# Mutating a minibinder against MutT

The target is the DNA mismatch repair protein MutT.

Target sequence: MAPTKACAIVLRQRDNATELLVFRHPLAGIQIVKGKIERGESSQAAALRELWEEAGIRATRVTADLGTWASPYEAQVWALHVCEVTGELPDTWTHRTADDGGLDFEFFWHPLPNAPTAEWHPVFAAAWRLLVARSPGPTAPASPAASSR

Starting binder sequence: MTREEIEQRIAELNEIMAVLGKAQKKVLDDIAENGATRESEEKLLAVDKKQSEVFEMIIKLKKMLEKMQ

Structure prediction before any mutation:
């Protein structure tokens, strides 16, 4: 199934734990950045664009493709992309989006091993289970010596 | 609907969310103990879907409250 939504996954390392970038929507709970793939747009480009529009951050590229997911709600197919962001991001910030007449999205980091709370929108809690199942642990660069054997 | 009626409906839907959360926990515990099966994955999908539907009803009601202010 061709994806209709791109989900932009941003990860960081803090205190020996991988953390996932999430945000609080003022009415719809905790979510991960996601948006419609536009006509003629790759899912990778959509993920990077949505990070700019929803979070105000410039991601440099997609570094991993976690595949597609037929979400349990509204039969949407999501493409899940891990995105690299240049530099260090704050522990929290608020970004005002133009959507719905201007909404303030409050961004923060969720320790990836921790189960979502009831504040999470349930479709994103389900996506979290997928992320945990499909994400490799913290990725160390492959050693050229190891690969040469 | 009045503000009070909307707030009462939200409270009822949150009670439904709590029941669904307990059902989900049972399925997830079963998967953790016994491994995923076709049946447990189908139950999980069904609970995930119902949770999303109820949560979206709550969002719609919260939007109605916002418009009444």
């Amino acid at each position: 199934m061709a994806p209709t939504k791109a989900c932009a996954i941003v990860l960081r390392q803090r205190d020996n734990a991988t953390e996932l970038l999430v945000f609080r929507h003022p009415l719809a709970g905790i979510q991960i950045v996601k948006g419609k793939i536009e006509r003629g747009e790759s899912s990778q480009a959509a993920a990077l664009r949505e990070l700019w529009e929803e979070a105000g951050i410039r991601a440099t590229r997609v570094t991993a493709d976690l595949g597609t997911w037929a979400s349990p709600y509204e039969a949407q197919v999501w493409a899940l992309h891990v995105c690299e962001v240049t530099g260090e991001l704050p522990d929290t910030w608020t970004h005002r989006t133009a959507d719905d007449g201007g909404l303030d999205f409050e961004f923060f980091w969720h320790p990836l091993p921790n189960a979502p709370t009831a504040e999470w929108h349930p479709v994103f809690a389900a996506a979290w289970r997928l992320l945990v199942a499909r994400s490799p642990g913290p990725t160390a660069p492959a050693s050229p010596a190891a690969s040469s054997r | 609907m009045t503000r009070e009626e909307i707030e009462q409906r939200i409270a009822e839907l949150n009670e439904i969310m709590a029941v669904l959360g307990k059902a989900q926990k049972k399925v997830l515990d079963d998967i953790a103990e016994n491994g995923a099966t076709r049946e447990s994955e189908e139950k999980l999908l069904a609970v995930d879907k119902k949770q999303s539907e109820v949560f979206e009803m709550i969002i719609k009601l919260k939007k109605m409250l916002e418009k009444m202010q």

Every structure and binding outcome described here is a computational prediction, and none comes from an experiment.

## F55Y

Problem: How does F55Y, in the binder's second helix, alter recognition of the target?

Solution: Predicted recognition worsens sharply. The binder's F55 rests against target A28, H121 and P122, whereas the tyrosine candidate cannot be placed reliably on the target. The only addition is a hydroxyl at the ring's tip, which may lack room or a polar partner. The starting design remains the current lead.

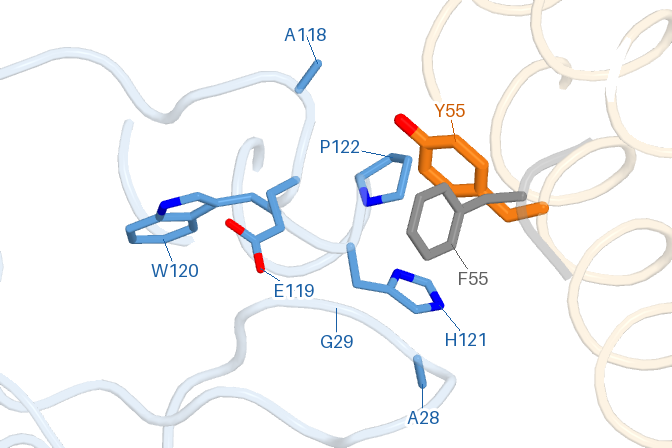
F55Y laid onto the earlier design's pose, with the old side chain gray, the new one orange and target residues, including A28, H121 and P122, blue. Here and below, any dashes link polar atoms that lie close in one sampled model; only those that persist from model to model count as bonds in the text.

## K49W

Problem: What's the binding verdict on K49W, in the second helix?

Solution: Unfavorable: predicted binding is much weaker. The binder's K49 only grazes target P72. Tryptophan settles against that proline, but binder S52 loses its contact with target Y73. The bulky ring may gain its own contact by disturbing the fit nearby.

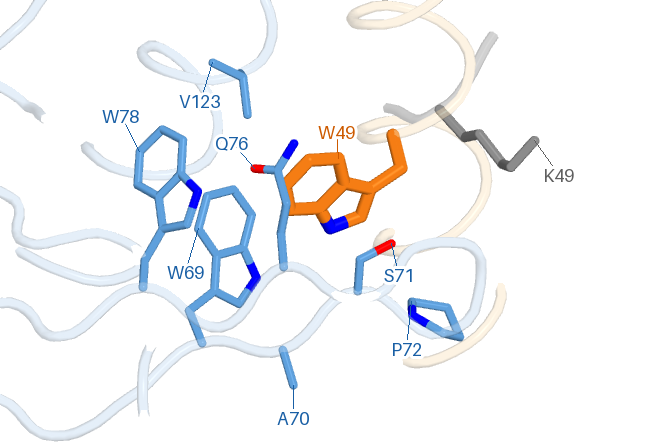
K49W with target residues including S71, P72 and V123.

## F55H

Problem: If we make F55H, do we lose affinity?

Solution: Yes, predicted affinity falls steeply. Histidine keeps phenylalanine's contacts with target A28, H121 and P122 and adds a hydrogen bond to the A28 backbone. However, binder E56 loses its hydrogen bond to target H121. That loss, or the cost of burying a smaller, more polar ring, may outweigh the new bond.

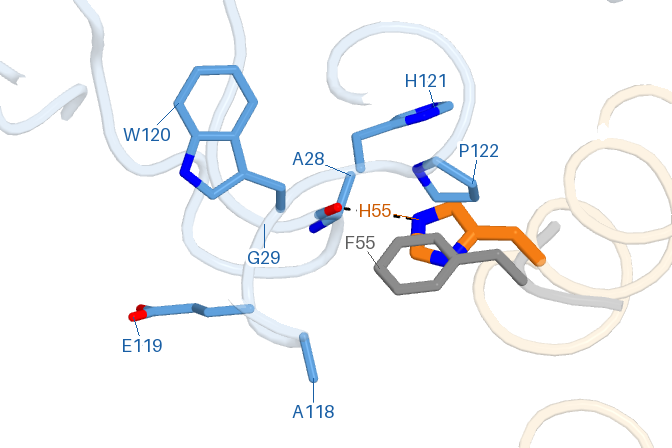
F55H with target residues including A28, H121 and P122.

## Q51T

Problem: How does the candidate with Q51T, in the second helix, compare with the current lead?

Solution: It is predicted to underperform by a wide margin. Both glutamine and threonine lie against target P122, while farther along the helix binder E66 loses contact with target L27. Threonine branches close to the backbone and suits helices less well, but the contacts alone do not explain so large a drop.

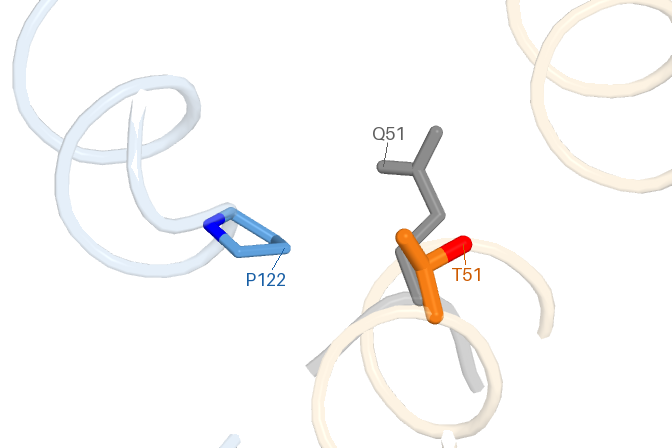
Q51T beside target P122.

## F55W

Problem: Does F55W leave binding intact?

Solution: Yes, and it improves predicted binding. Tryptophan retains phenylalanine's contacts with target A28, H121 and P122, reaches target loop residues E119 and W120, and forms a hydrogen bond to the A28 backbone.

Its double ring offers both a broad nonpolar face and an NH group that can donate a hydrogen bond. Histidine also bonds to that backbone yet fares poorly, so the wider packing probably matters. This candidate becomes the current lead.

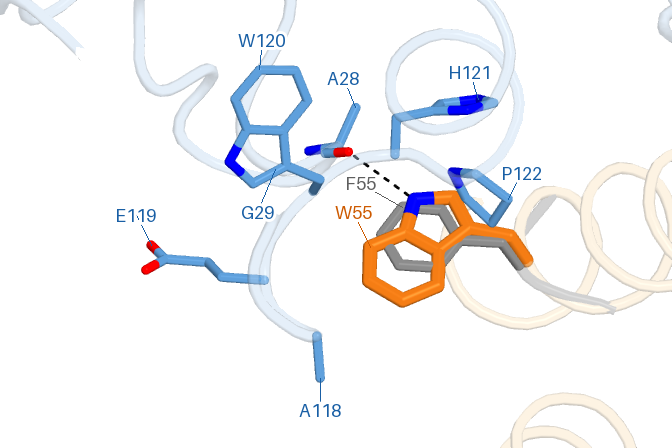
F55W with target residues including A28, E119, W120, H121 and P122.

## S52I

Problem: True or false: with S52I, in the second helix, the binder no longer binds as well as the current lead?

Solution: False; it is predicted to bind better. The binder's small, polar S52 touches only target Y73. Isoleucine keeps that contact and adds target P72, P122 and V123, bridging a loop and a helix of the target. These residues offer a largely nonpolar surface, which a branched hydrocarbon probably covers better than serine does. S52I joins F55W in the current lead.

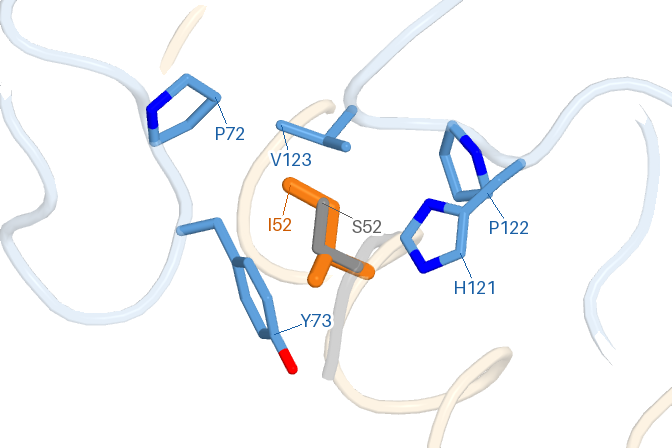
S52I with target P72, Y73, H121, P122 and V123.

## I52R

Problem: How does I52R alter the way the binder recognises the target?

Solution: Predicted recognition becomes far worse. The binder's I52 nestles among target P72, Y73, P122 and V123, but with arginine no dependable binding arrangement emerges. A long, charged side chain is probably hard to accommodate on this nonpolar patch.

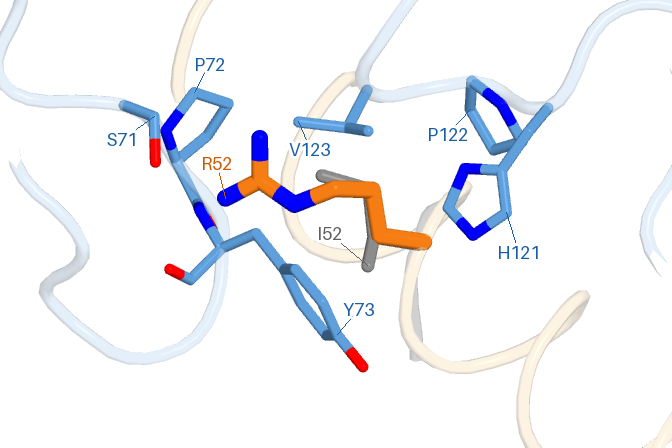
I52R laid onto the earlier design's pose, with target residues including P72, Y73, P122 and V123.

## E66F

Problem: What's the binding verdict on E66F, near the end of the second helix?

Solution: Indifferent: no real change is predicted. Phenylalanine keeps glutamate's contact with target L27 and adds target L103, while binder K62 replaces K63 against L27. The extra nonpolar contact seems to count for little at this edge of the interface, and the mutation is not kept.

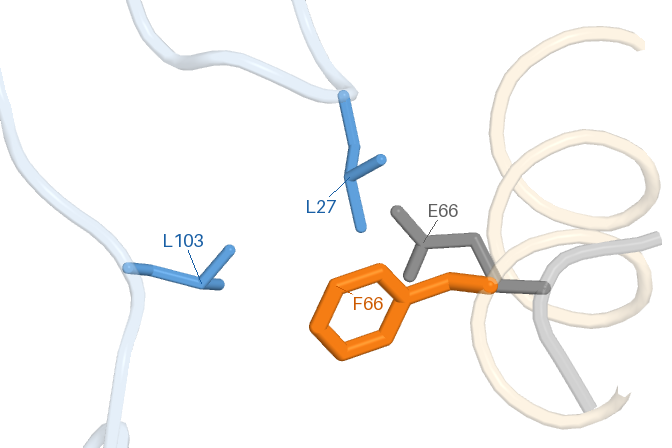
E66F beside target L27 and L103.

## E66S

Problem: If we make E66S, do we lose affinity?

Solution: No, predicted affinity holds about level. The binder's E66 leans on target L27, whereas the shorter serine makes no lasting contact with the target. This suggests that the contact from position 66 is dispensable. The current lead stays as it is.

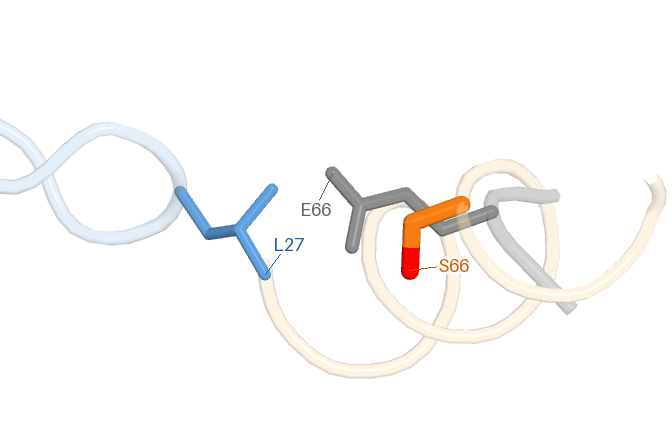
E66S beside target L27.

## E41F

Problem: How does the candidate with E41F, early in the second helix, compare with the current lead?

Solution: It probably matches the lead in predicted binding. Neither glutamate nor phenylalanine engages the target consistently here, so the aromatic ring apparently has nothing to grip. The binder keeps E41.

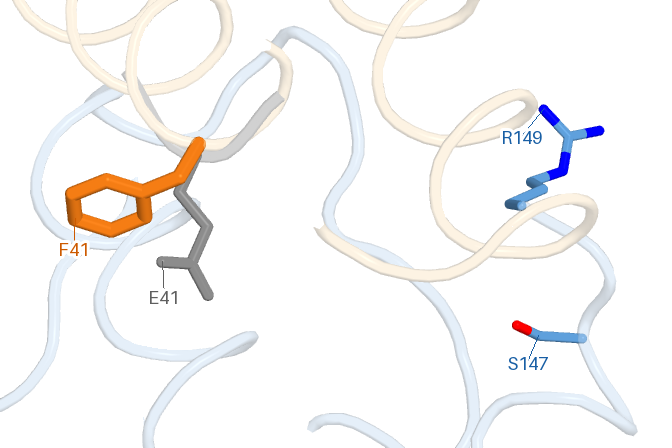
E41F with target S147 and R149.

## E41V

Problem: Does E41V leave binding intact?

Solution: Yes, predicted binding is essentially untouched. Valine, like the glutamate it replaces, forms no persistent contact with the target. The negative charge here seems unimportant for recognition, and the mutation is not carried forward.

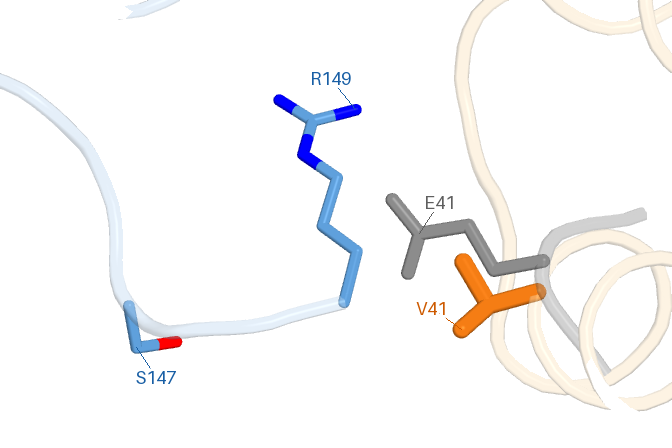
E41V with target S147 and R149.

## Q51F

Problem: True or false: with Q51F, the binder no longer binds as well as the current lead?

Solution: True, it is predicted to bind less well. Phenylalanine sits against target P122 just as glutamine does, so the contacts leave the decline unexplained. Since threonine also does worse, glutamine's flexible, unbranched stem and polar tip may fit this spot better than either replacement.

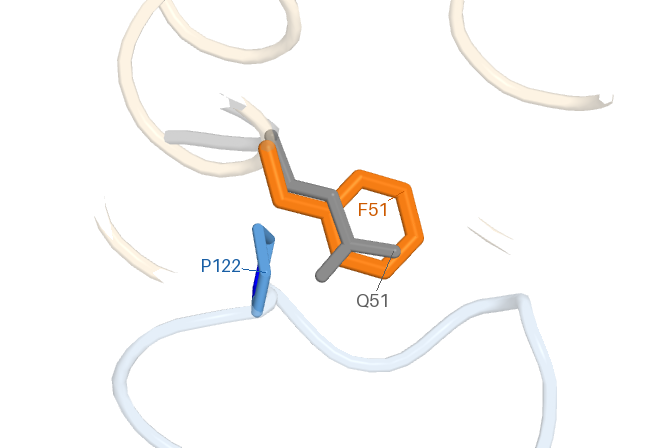
Q51F beside target P122.

## E66K

Problem: How does E66K alter the way the binder recognises the target?

Solution: Predicted recognition is about the same. Glutamate rests on target L27, while lysine only brushes target L27 and L103. Reversing the charge has little effect, plausibly because neither leucine offers a charged partner. The current lead retains E66.

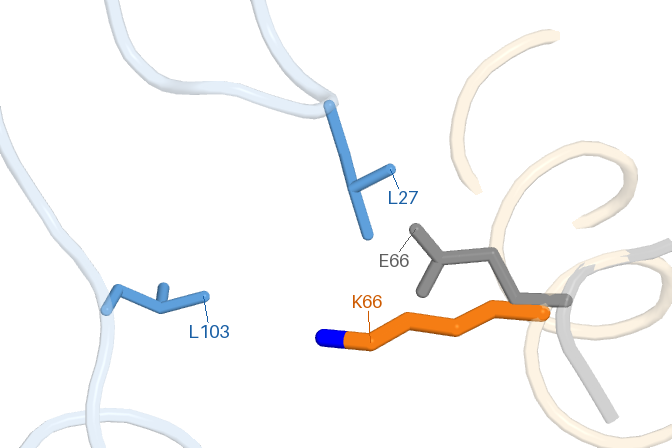
E66K beside target L27 and L103.

## I59V

Problem: What's the binding verdict on I59V, in the second helix?

Solution: Indifferent: modelled binding hardly changes. Valine is one carbon smaller than isoleucine but still meets target A28. Either branched, nonpolar side chain appears sufficient for this contact, and the binder keeps I59.

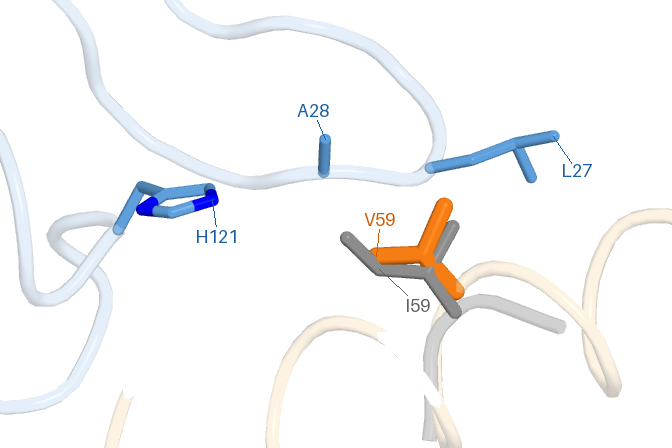
I59V with target L27, A28 and H121.

## I52Y

Problem: If we make I52Y, do we lose affinity?

Solution: Yes, predicted affinity falls. Tyrosine keeps target Y73 and V123 and gains H121 and E74, with a hydrogen bond to the latter, but gives up isoleucine's contacts with P72 and P122. Binder D48 also stops packing against target P72, as does binder E56 against target Y73. The larger ring probably fits the patch poorly and unsettles its neighbours.

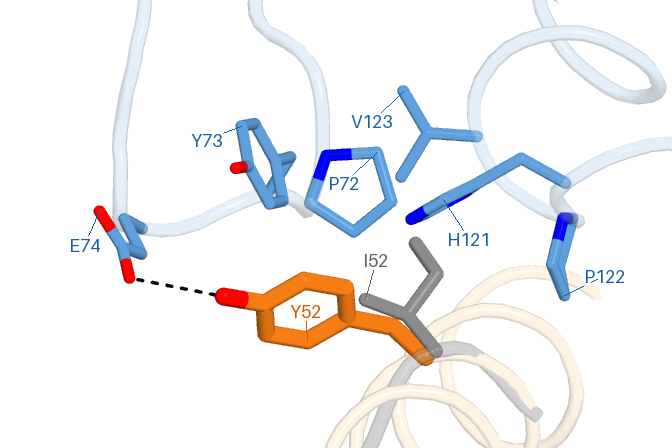
I52Y with target P72, Y73, E74, H121, P122 and V123.

## E41Q

Problem: How does the candidate with E41Q compare with the current lead?

Solution: It is expected to bind about equally well. Glutamine keeps glutamate's shape without its charge, and neither stays in touch with the target. As with phenylalanine and valine at this position, the current lead is unchanged.

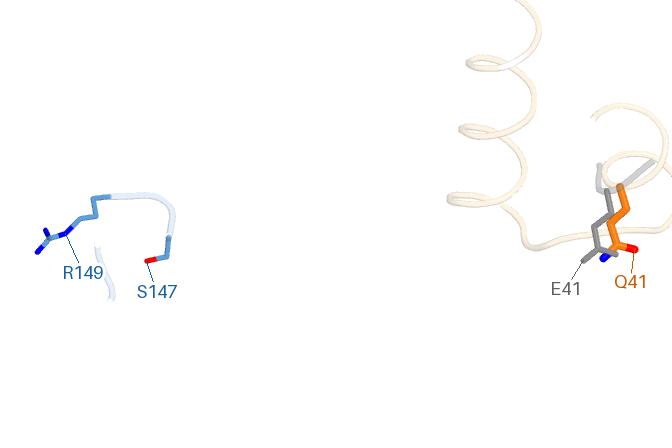
E41Q with target S147 and R149.

## K26I

Problem: Does K26I, in the binder's first helix, leave binding intact?

Solution: Yes, computed binding is much the same. Neither lysine nor isoleucine has a stable contact with the target here. Added nonpolar surface presumably needs a partner to help binding, and the mutation is not kept.

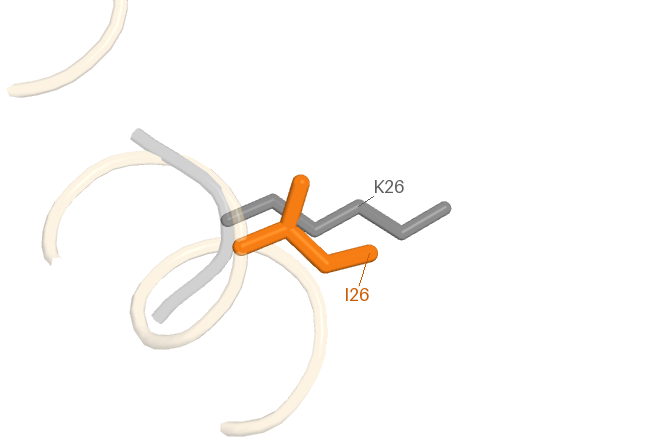
K26I, with no target residue close enough to be drawn.

## R3K

Problem: True or false: with R3K, at the start of the first helix, the binder no longer binds as well as the current lead?

Solution: False; it is predicted to bind about as well. The mutation preserves a positive charge, and neither side chain makes sustained contact with the target. The binder keeps R3.

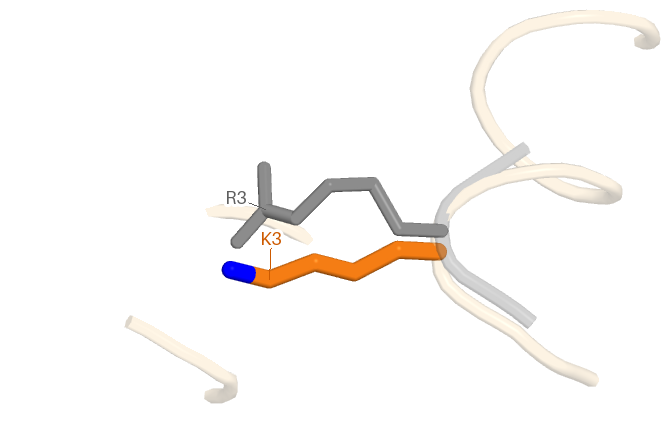
R3K, with no target residue near enough to appear.

## W55S

Problem: How does W55S alter the way the binder recognises the target?

Solution: Predicted recognition worsens. Serine retains only the contact with target P122, losing tryptophan's packing against A28, E119, W120 and H121 and its hydrogen bond to the A28 backbone. It is probably too small to span the two target loops, so the binder keeps W55.

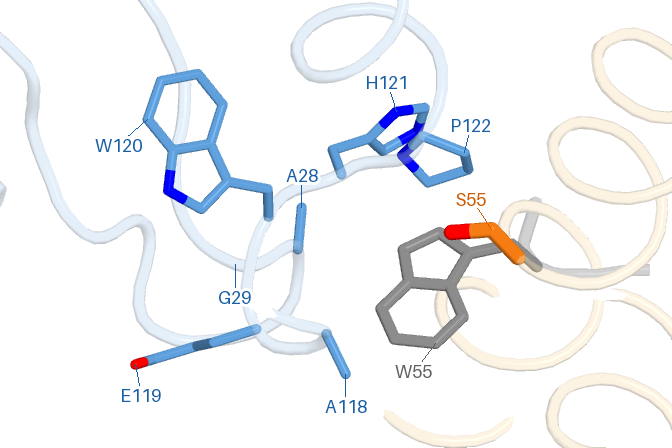
W55S with target residues including A28, E119, W120, H121 and P122.

## F55W+S52I

The best design overall carries F55W+S52I and is predicted to bind far better than the starting design, with a confidently modelled interface.

Final binder sequence: MTREEIEQRIAELNEIMAVLGKAQKKVLDDIAENGATRESEEKLLAVDKKQIEVWEMIIKLKKMLEKMQ

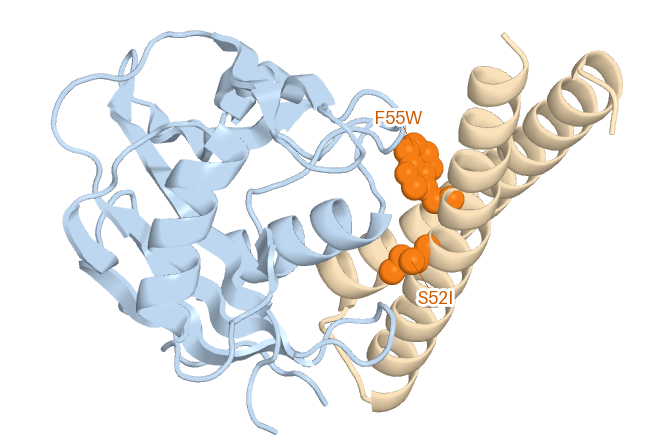
The whole final complex, with the target pale blue, the binder pale orange and the side chains changed by F55W+S52I as orange spheres.

## What this target wants from a binder

The predictions favor a helix that lays well-fitted nonpolar side chains across target P122, V123 and the neighbouring loops. At binder position 55, tryptophan is the best residue tried, combining broad packing from target E119 through P122 with a hydrogen bond to the backbone of target A28. At binder position 52, they favor compact, nonpolar isoleucine, which links target P72 and Y73 to P122 and V123.

Around this centre, glutamine is preferred at binder position 51, lysine does much better than tryptophan at 49, and either isoleucine or valine serves at 59. In the final model, binder D48 forms a salt bridge with target R129, which binder L28 and L44 also touch. Binder L45 meets target P72, and binder E56 forms a hydrogen bond with target H121. No candidate mutates these leucines or acidic residues, so their individual importance is untested.

The predictions argue against tyrosine, histidine or serine at binder position 55, arginine or tyrosine at 52, and threonine or phenylalanine at 51. The mutations tried at 3, 26, 41 and 66 make little difference. An added contact or hydrogen bond is not enough by itself: the favored mutations extend the central packing while preserving the contacts around it.